The site considered here, on a PPOX class probable F420-dependent enzyme from Nocardiopsaceae, poses a mixed chemical problem. Aromatic and aliphatic side chains lie among charged groups and exposed backbone, so a binder has to cover nonpolar surface while replacing the hydrogen bonds that polar groups would otherwise make with water.

The target sequence is: MADVAFELTPRLRQRVDTERILWLSTASPSGQPAPRPVWFIWDGEAFVVYTFPASAKVAHIRANPKVAVHFNADFSGEEVDVLSGLAEVVTDPRPPSDVPAYREKYEPLVPEIGLTMAQVDEFYSVSVRVTPHRVWDVG

The starting design, a 70-residue minibinder, is: GLEEFKRNVSDEFLEELLRRNPTLADYVRDKVARLRAEGKSEEEILDTVKTLAYVFIYENGPYVMDPDYE

Every structure and every effect on binding described below is a computational prediction rather than a measurement. Each variant is made from, and compared with, the parent sequence, meaning the best design up to that point. Mutations always refer to the binder.

## Variant 1: Y58W

Tyr58, in the binder's fourth helix, rests against target Ile113. The Y58W variant's predicted affinity for the target is maintained, and the parent sequence stands. Tryptophan meets the same isoleucine, which suggests that a larger ring finds little more to bury.

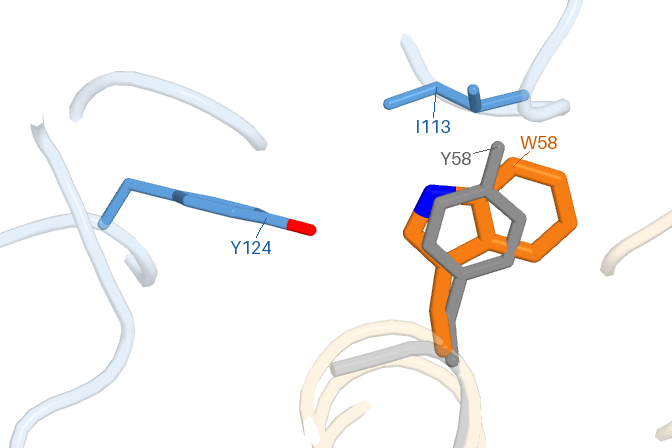
Y58W with target Ile113 and Tyr124, showing the old side chain in gray, the new one in orange and the target's residues in blue. Here and below, any dashes link polar atoms that lie close in one sampled model; only those that persist from model to model count as bonds in the text.

## Variant 2: L52R and E59R

In the fourth helix, binder Leu52 touches target Phe52 and Phe123, while binder Glu59 hydrogen-bonds to target Thr51 and Tyr124 and forms a salt bridge with target Lys57. With L52R and E59R swapped in, the design ends up a far weaker binder in the prediction and is set aside.

No reliable bound arrangement emerges. One arginine brings charge to an aromatic patch and the other reverses the charge facing a lysine, so either could be responsible.

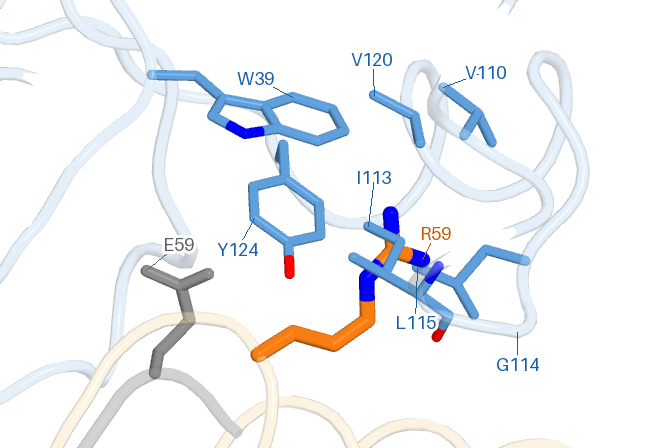
E59R, with the variant laid onto the earlier design's pose, among target Trp39, Val110, Ile113, Gly114, Leu115, Val120 and Tyr124.

## Variant 3: Y27S and V55Y

The binder is altered by Y27S and V55Y. Its Tyr27, in the third helix, covers target Phe52, Pro53 and Ala54, and its Val55, in the fourth, sits among target Phe52, Leu115 and Tyr124. The modelled grip is loosened, and neither mutation is kept.

The binder can no longer be placed with confidence. Serine may leave the target loop uncovered and tyrosine may crowd the valine's niche, but the effects cannot be separated here.

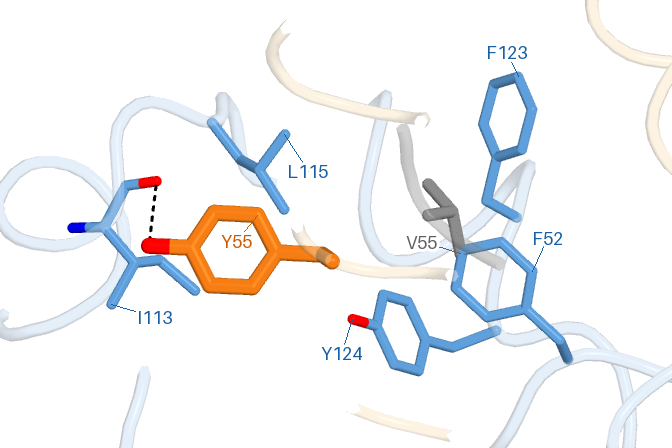
V55Y with target Phe52, Ile113, Leu115, Phe123 and Tyr124.

## Variant 4: E70W

The binder's terminal Glu70 only grazes target Pro29. In the E70W variant, predicted recognition of the target is about equal to that of the parent sequence, which is retained.

Tryptophan reaches target Ser55 and Ala56, but binder Tyr63 loses its contact with target Ala34 and its hydrogen bond to the backbone of target Pro35. Gains and losses along the binder's tail may cancel.

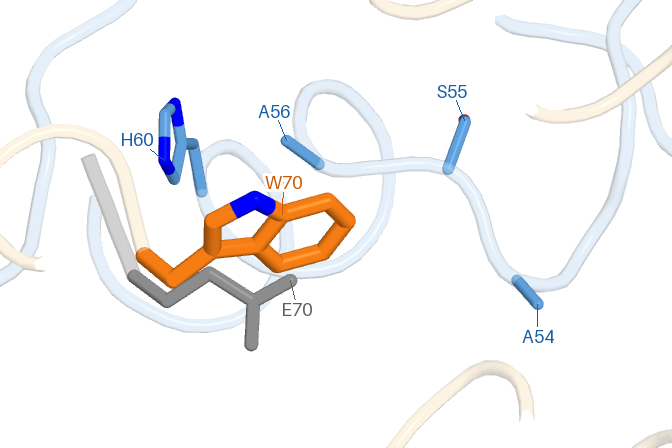
E70W with target Ala54, Ser55, Ala56 and His60.

## Variant 5: E59Y

E59Y replaces only the glutamate that links target Thr51, Lys57 and Tyr124. Computed binding shows a regression from the parent sequence, so the glutamate stays.

The bound geometry becomes uncertain. Tyrosine can form hydrogen bonds, but it is bulky and neutral, and probably cannot stand in for a carboxylate that accepts them while pairing with a lysine.

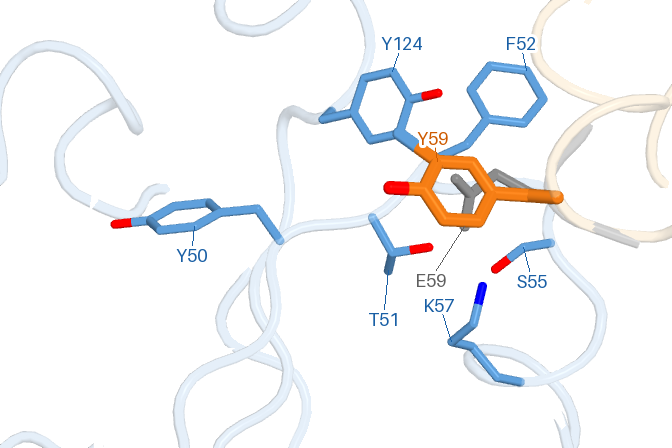
E59Y with target Tyr50, Thr51, Phe52, Ser55, Lys57 and Tyr124.

## Variant 6: L52I

L52I exchanges the leucine lying against target Phe52 and Phe123 for its isomer. The variant's predicted affinity increases, and it becomes the parent sequence.

Isoleucine touches the same rings, and binder Tyr27 loses contact with target Ala54, so the contacts do not explain the gain. Branching nearer the backbone may simply fit this aromatic surface more closely.

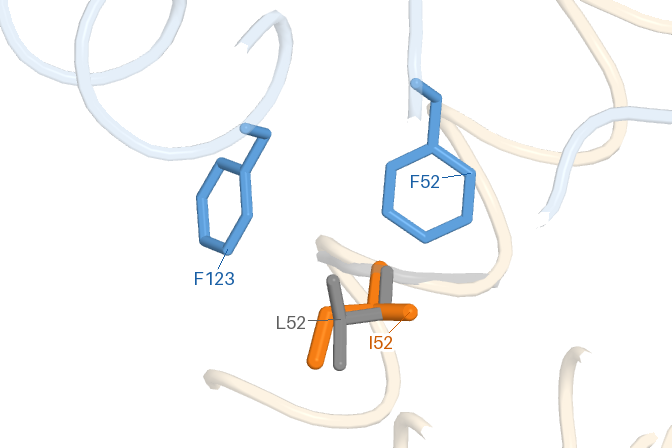
L52I with target Phe52 and Phe123.

## Variant 7: Y27V

Binder Tyr27 now lies over target Phe52 and Pro53. Swapping in Y27V is expected to give a far weaker binder, and the mutation is dropped.

Valine still touches target Phe52 but no longer reaches Pro53, and small additions elsewhere in the interface do not compensate. Aromatic faces pack well against proline, and a short aliphatic side chain is probably unable to span this target loop.

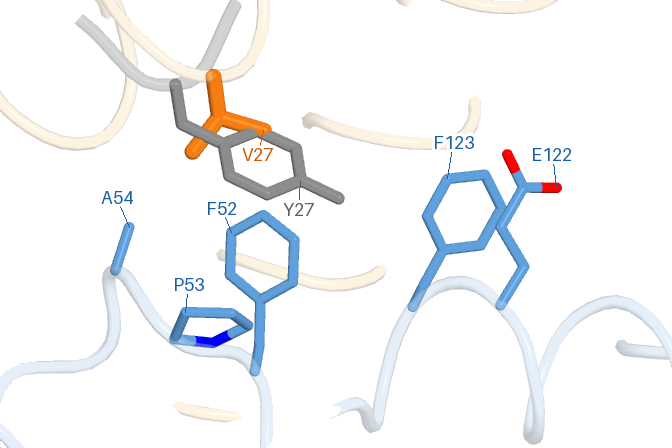
Y27V with target Phe52, Pro53, Ala54, Glu122 and Phe123.

## Variant 8: F56M and Y58L

The binder's fourth helix is altered by F56M and Y58L, where Phe56 contacts target Phe52 and Ala54, and binder Tyr58 contacts target Ile113. The predicted grip is thereby tightened, and both mutations enter the parent sequence.

Methionine keeps the phenylalanine's partners and adds target Ser55, leucine stays on target Ile113, and binder Glu59 gains contact with target Phe52. Nonaromatic side chains may settle more easily here than rigid rings, although neither mutation can be credited alone.

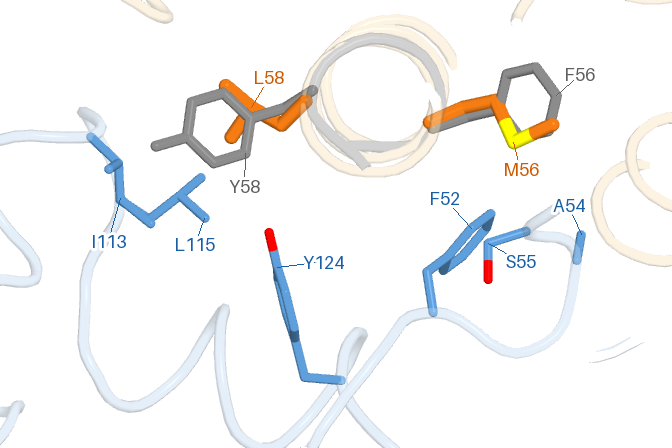
F56M and Y58L with target Phe52, Ala54, Ser55, Ile113, Leu115 and Tyr124.

## Variant 9: V55H

Binder Val55 is now surrounded by target Phe52, Leu115, Phe123 and Tyr124. In the V55H variant, computed recognition is far poorer than in the parent sequence, which is unchanged.

There is no dependable model of the complex. A larger, polar imidazole would plausibly fit badly in this hydrophobic pocket and shed water without adequate replacement partners.

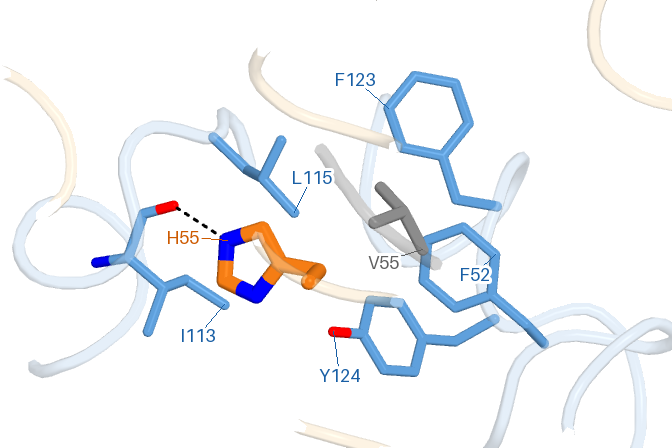
V55H with target Phe52, Ile113, Leu115, Phe123 and Tyr124.

## Variant 10: V55L

V55L places leucine in the same pocket, between target Phe52, Leu115, Phe123 and Tyr124. The prediction is a large regression in binding, and valine is retained.

Leucine touches all the same residues, but its neighbours suffer: binder Tyr54 leaves target Leu115, and binder Glu59 loses both its contact with target Phe52 and a backbone hydrogen bond to target Lys57. Even one extra carbon appears to disturb the seating of the helix. Together with the histidine and tyrosine variants, this suggests that the pocket limits size and shape.

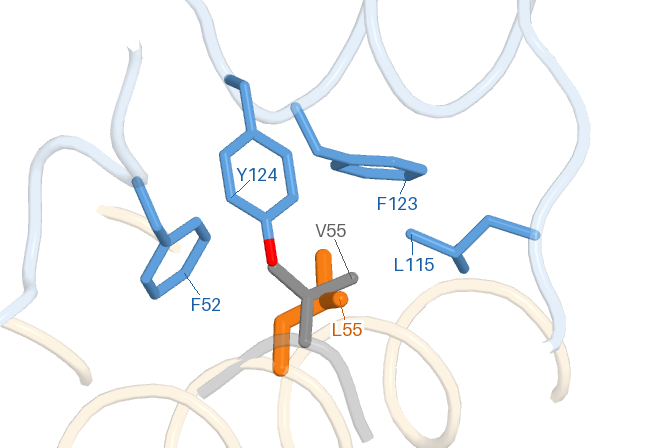
V55L with target Phe52, Leu115, Phe123 and Tyr124.

## Variant 11: L2I and Y63M

Binder Leu2, in the first helix, brushes target Gly114, Leu115 and Gln119. Binder Tyr63, in the tail, lies along target Ala34, Pro35 and Arg36 and hydrogen-bonds to the proline's backbone. With L2I and Y63M, predicted affinity decreases, and the pair is discarded.

Isoleucine settles against target Gly114, but methionine finds no lasting contact, and binder Glu59 and Tyr69 also lose interactions. Removal of the tyrosine is a plausible cause, though it is not tested alone.

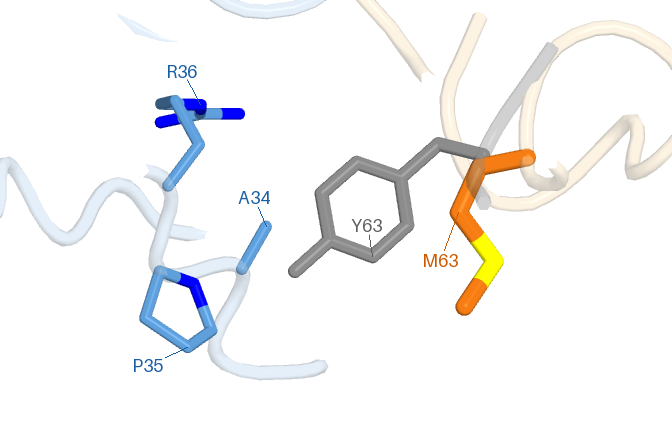
Y63M with target Ala34, Pro35 and Arg36.

## Variant 12: M56L

Binder Met56 spans target Phe52, Ala54 and Ser55. With M56L swapped in, the design is predicted to bind much like the parent sequence, and methionine remains.

Leucine touches only target Phe52, suggesting that the methionine's further reach contributes little.

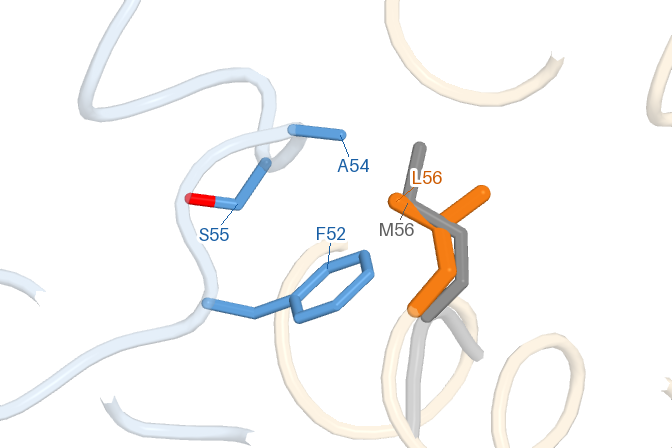
M56L with target Phe52, Ala54 and Ser55.

## Variant 13: M56Q

The binder is next altered by M56Q, which puts an amide where methionine meets target Phe52, Ala54 and Ser55. Its modelled grip is kept about as it was, and the mutation is not adopted.

Glutamine lies against target Phe52 and Ala54 and hydrogen-bonds to the alanine's backbone, which may repay the cost of partly burying a polar group. Methionine, leucine and glutamine all retain the contact with target Phe52.

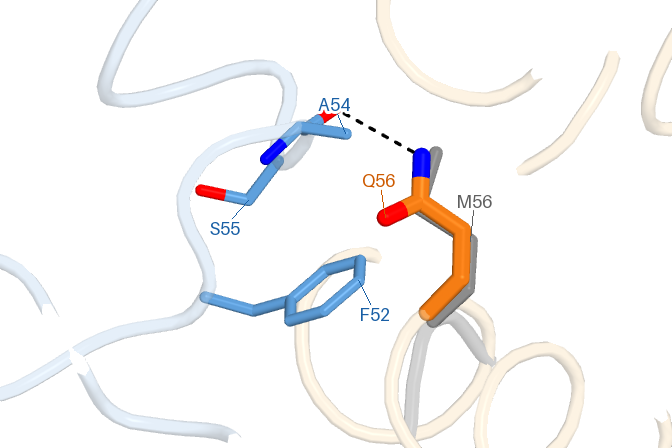
M56Q with target Phe52, Ala54 and Ser55.

## Variant 14: Y27L and T51V

Binder Tyr27 covers target Phe52 and Pro53, and the binder's own Thr51, in the fourth helix, touches target Phe123. In the variant carrying Y27L and T51V, predicted recognition is poorer than in the parent sequence, so neither is carried forward.

Valine preserves the contact with target Phe123, while leucine meets target Phe52 and Ala54 but misses Pro53. The parallel with Y27V points to the lost ring, although T51V may contribute.

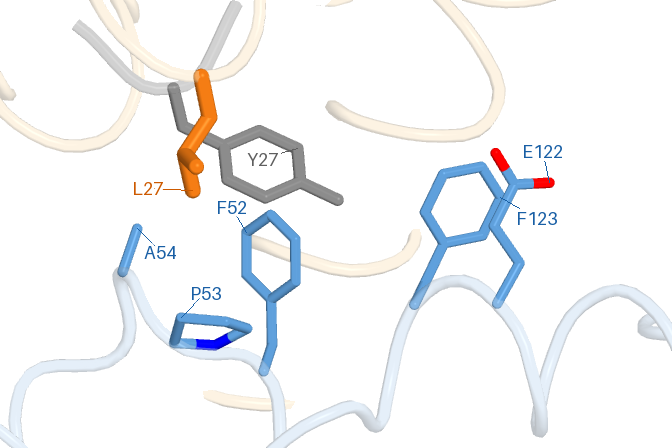
Y27L with target Phe52, Pro53, Ala54, Glu122 and Phe123.

## Variant 15: A33K

A33K changes a third-helix alanine that has no persistent contact with the target. Computed binding shows essentially no change from the parent sequence, which stands. Lysine makes no lasting contact either and presumably points into solvent.

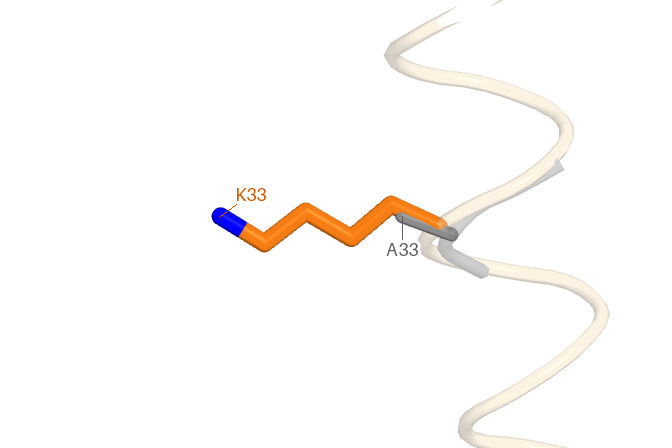
A33K, with no target residue close enough to be drawn.

## Variant 16: L24P and Y69Q

Binder Leu24, in the third helix, touches target Phe52 and Ala54. Binder Tyr69, in the tail, rests on target Gln32 and Ala34, and its backbone hydrogen-bonds to target His60. With L24P and Y69Q, predicted affinity decreases, and both are rejected.

Proline keeps only target Ala54, glutamine has no stable partner, and binder Val55 loses target Leu115. Proline may distort the helix, or the tail may detach without its ring; this variant cannot distinguish the two.

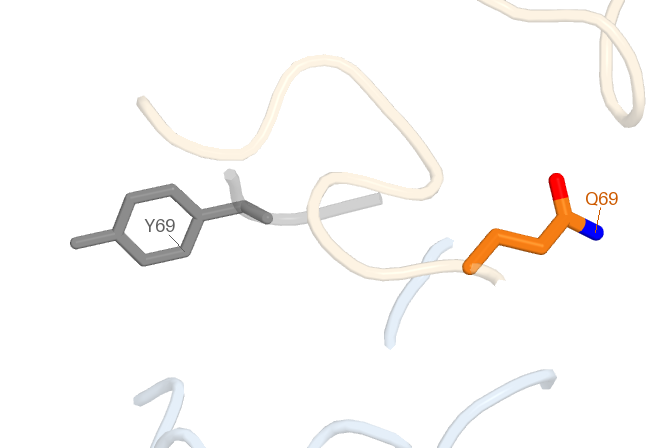
Y69Q, with the old binder laid onto the new pose and no target residue close enough to be drawn.

## Variant 17: E70Q

E70Q neutralizes the terminal side chain, which makes only glancing contact with target Pro29. With it swapped in, the design ends up a stronger binder in the prediction and becomes the parent sequence.

Glutamine is just as marginal a partner for that proline, and binder Glu59 loses contact with target Phe52, so the contacts do not account for the gain. Loss of charge is not a sufficient explanation either, since E70W brings no benefit in the starting design.

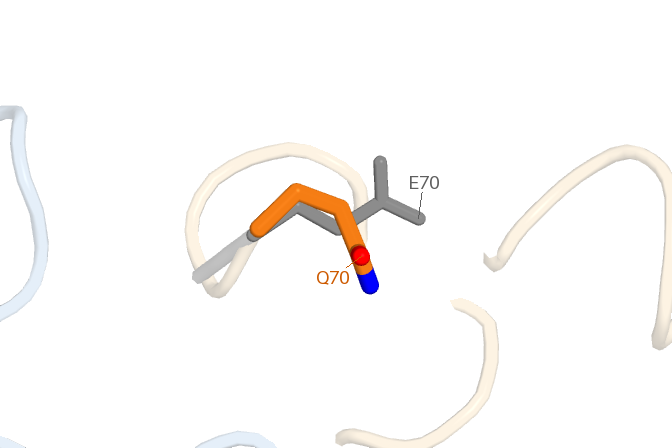
E70Q, with no target residue close enough to be drawn.

## The resulting design and the demands of the site

The best design overall carries L52I, F56M, Y58L and E70Q. It is predicted to bind far better than the starting design, and its interface is modelled with confidence.

Its sequence is: GLEEFKRNVSDEFLEELLRRNPTLADYVRDKVARLRAEGKSEEEILDTVKTIAYVMILENGPYVMDPDYQ

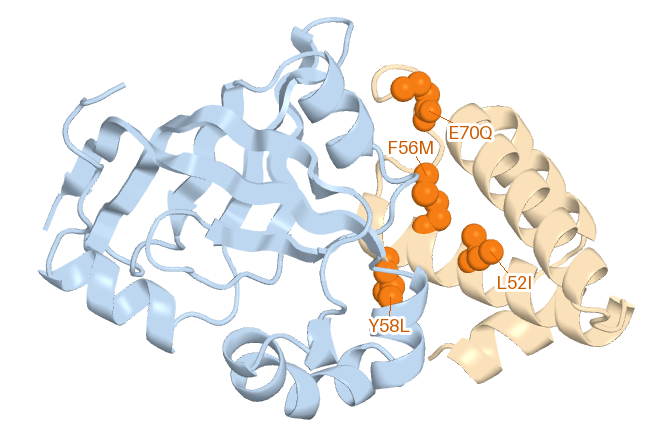
The whole final complex, with the target in pale blue, the binder in pale orange and the side chains that differ from the start as orange spheres.

The predictions favor a binder that fits closely against the hydrophobic surface of target Phe52, Leu115, Phe123 and Tyr124. On the binder, this means a small valine at position 55, isoleucine at 52, and a tyrosine at 27 that reaches across target Phe52 and Pro53. Beside this core, they favor glutamate at binder position 59 to engage target Thr51, Lys57 and Tyr124.

The binder's periphery allows more freedom. Methionine at 56 and leucine at 58 are favored as a pair, with leucine or glutamine serving about equally at 56, and glutamine is preferred at 70 for reasons that remain unclear. Binder Leu24, Tyr63 and Tyr69 seem worth keeping, although the evidence comes only from paired mutations and Tyr63 is not among the final design's steady contacts. The changes to avoid, on these predictions, are a larger side chain at 55, loss of the ring at 27, replacement of the carboxylate at 59 and, less certainly, a charge at 52.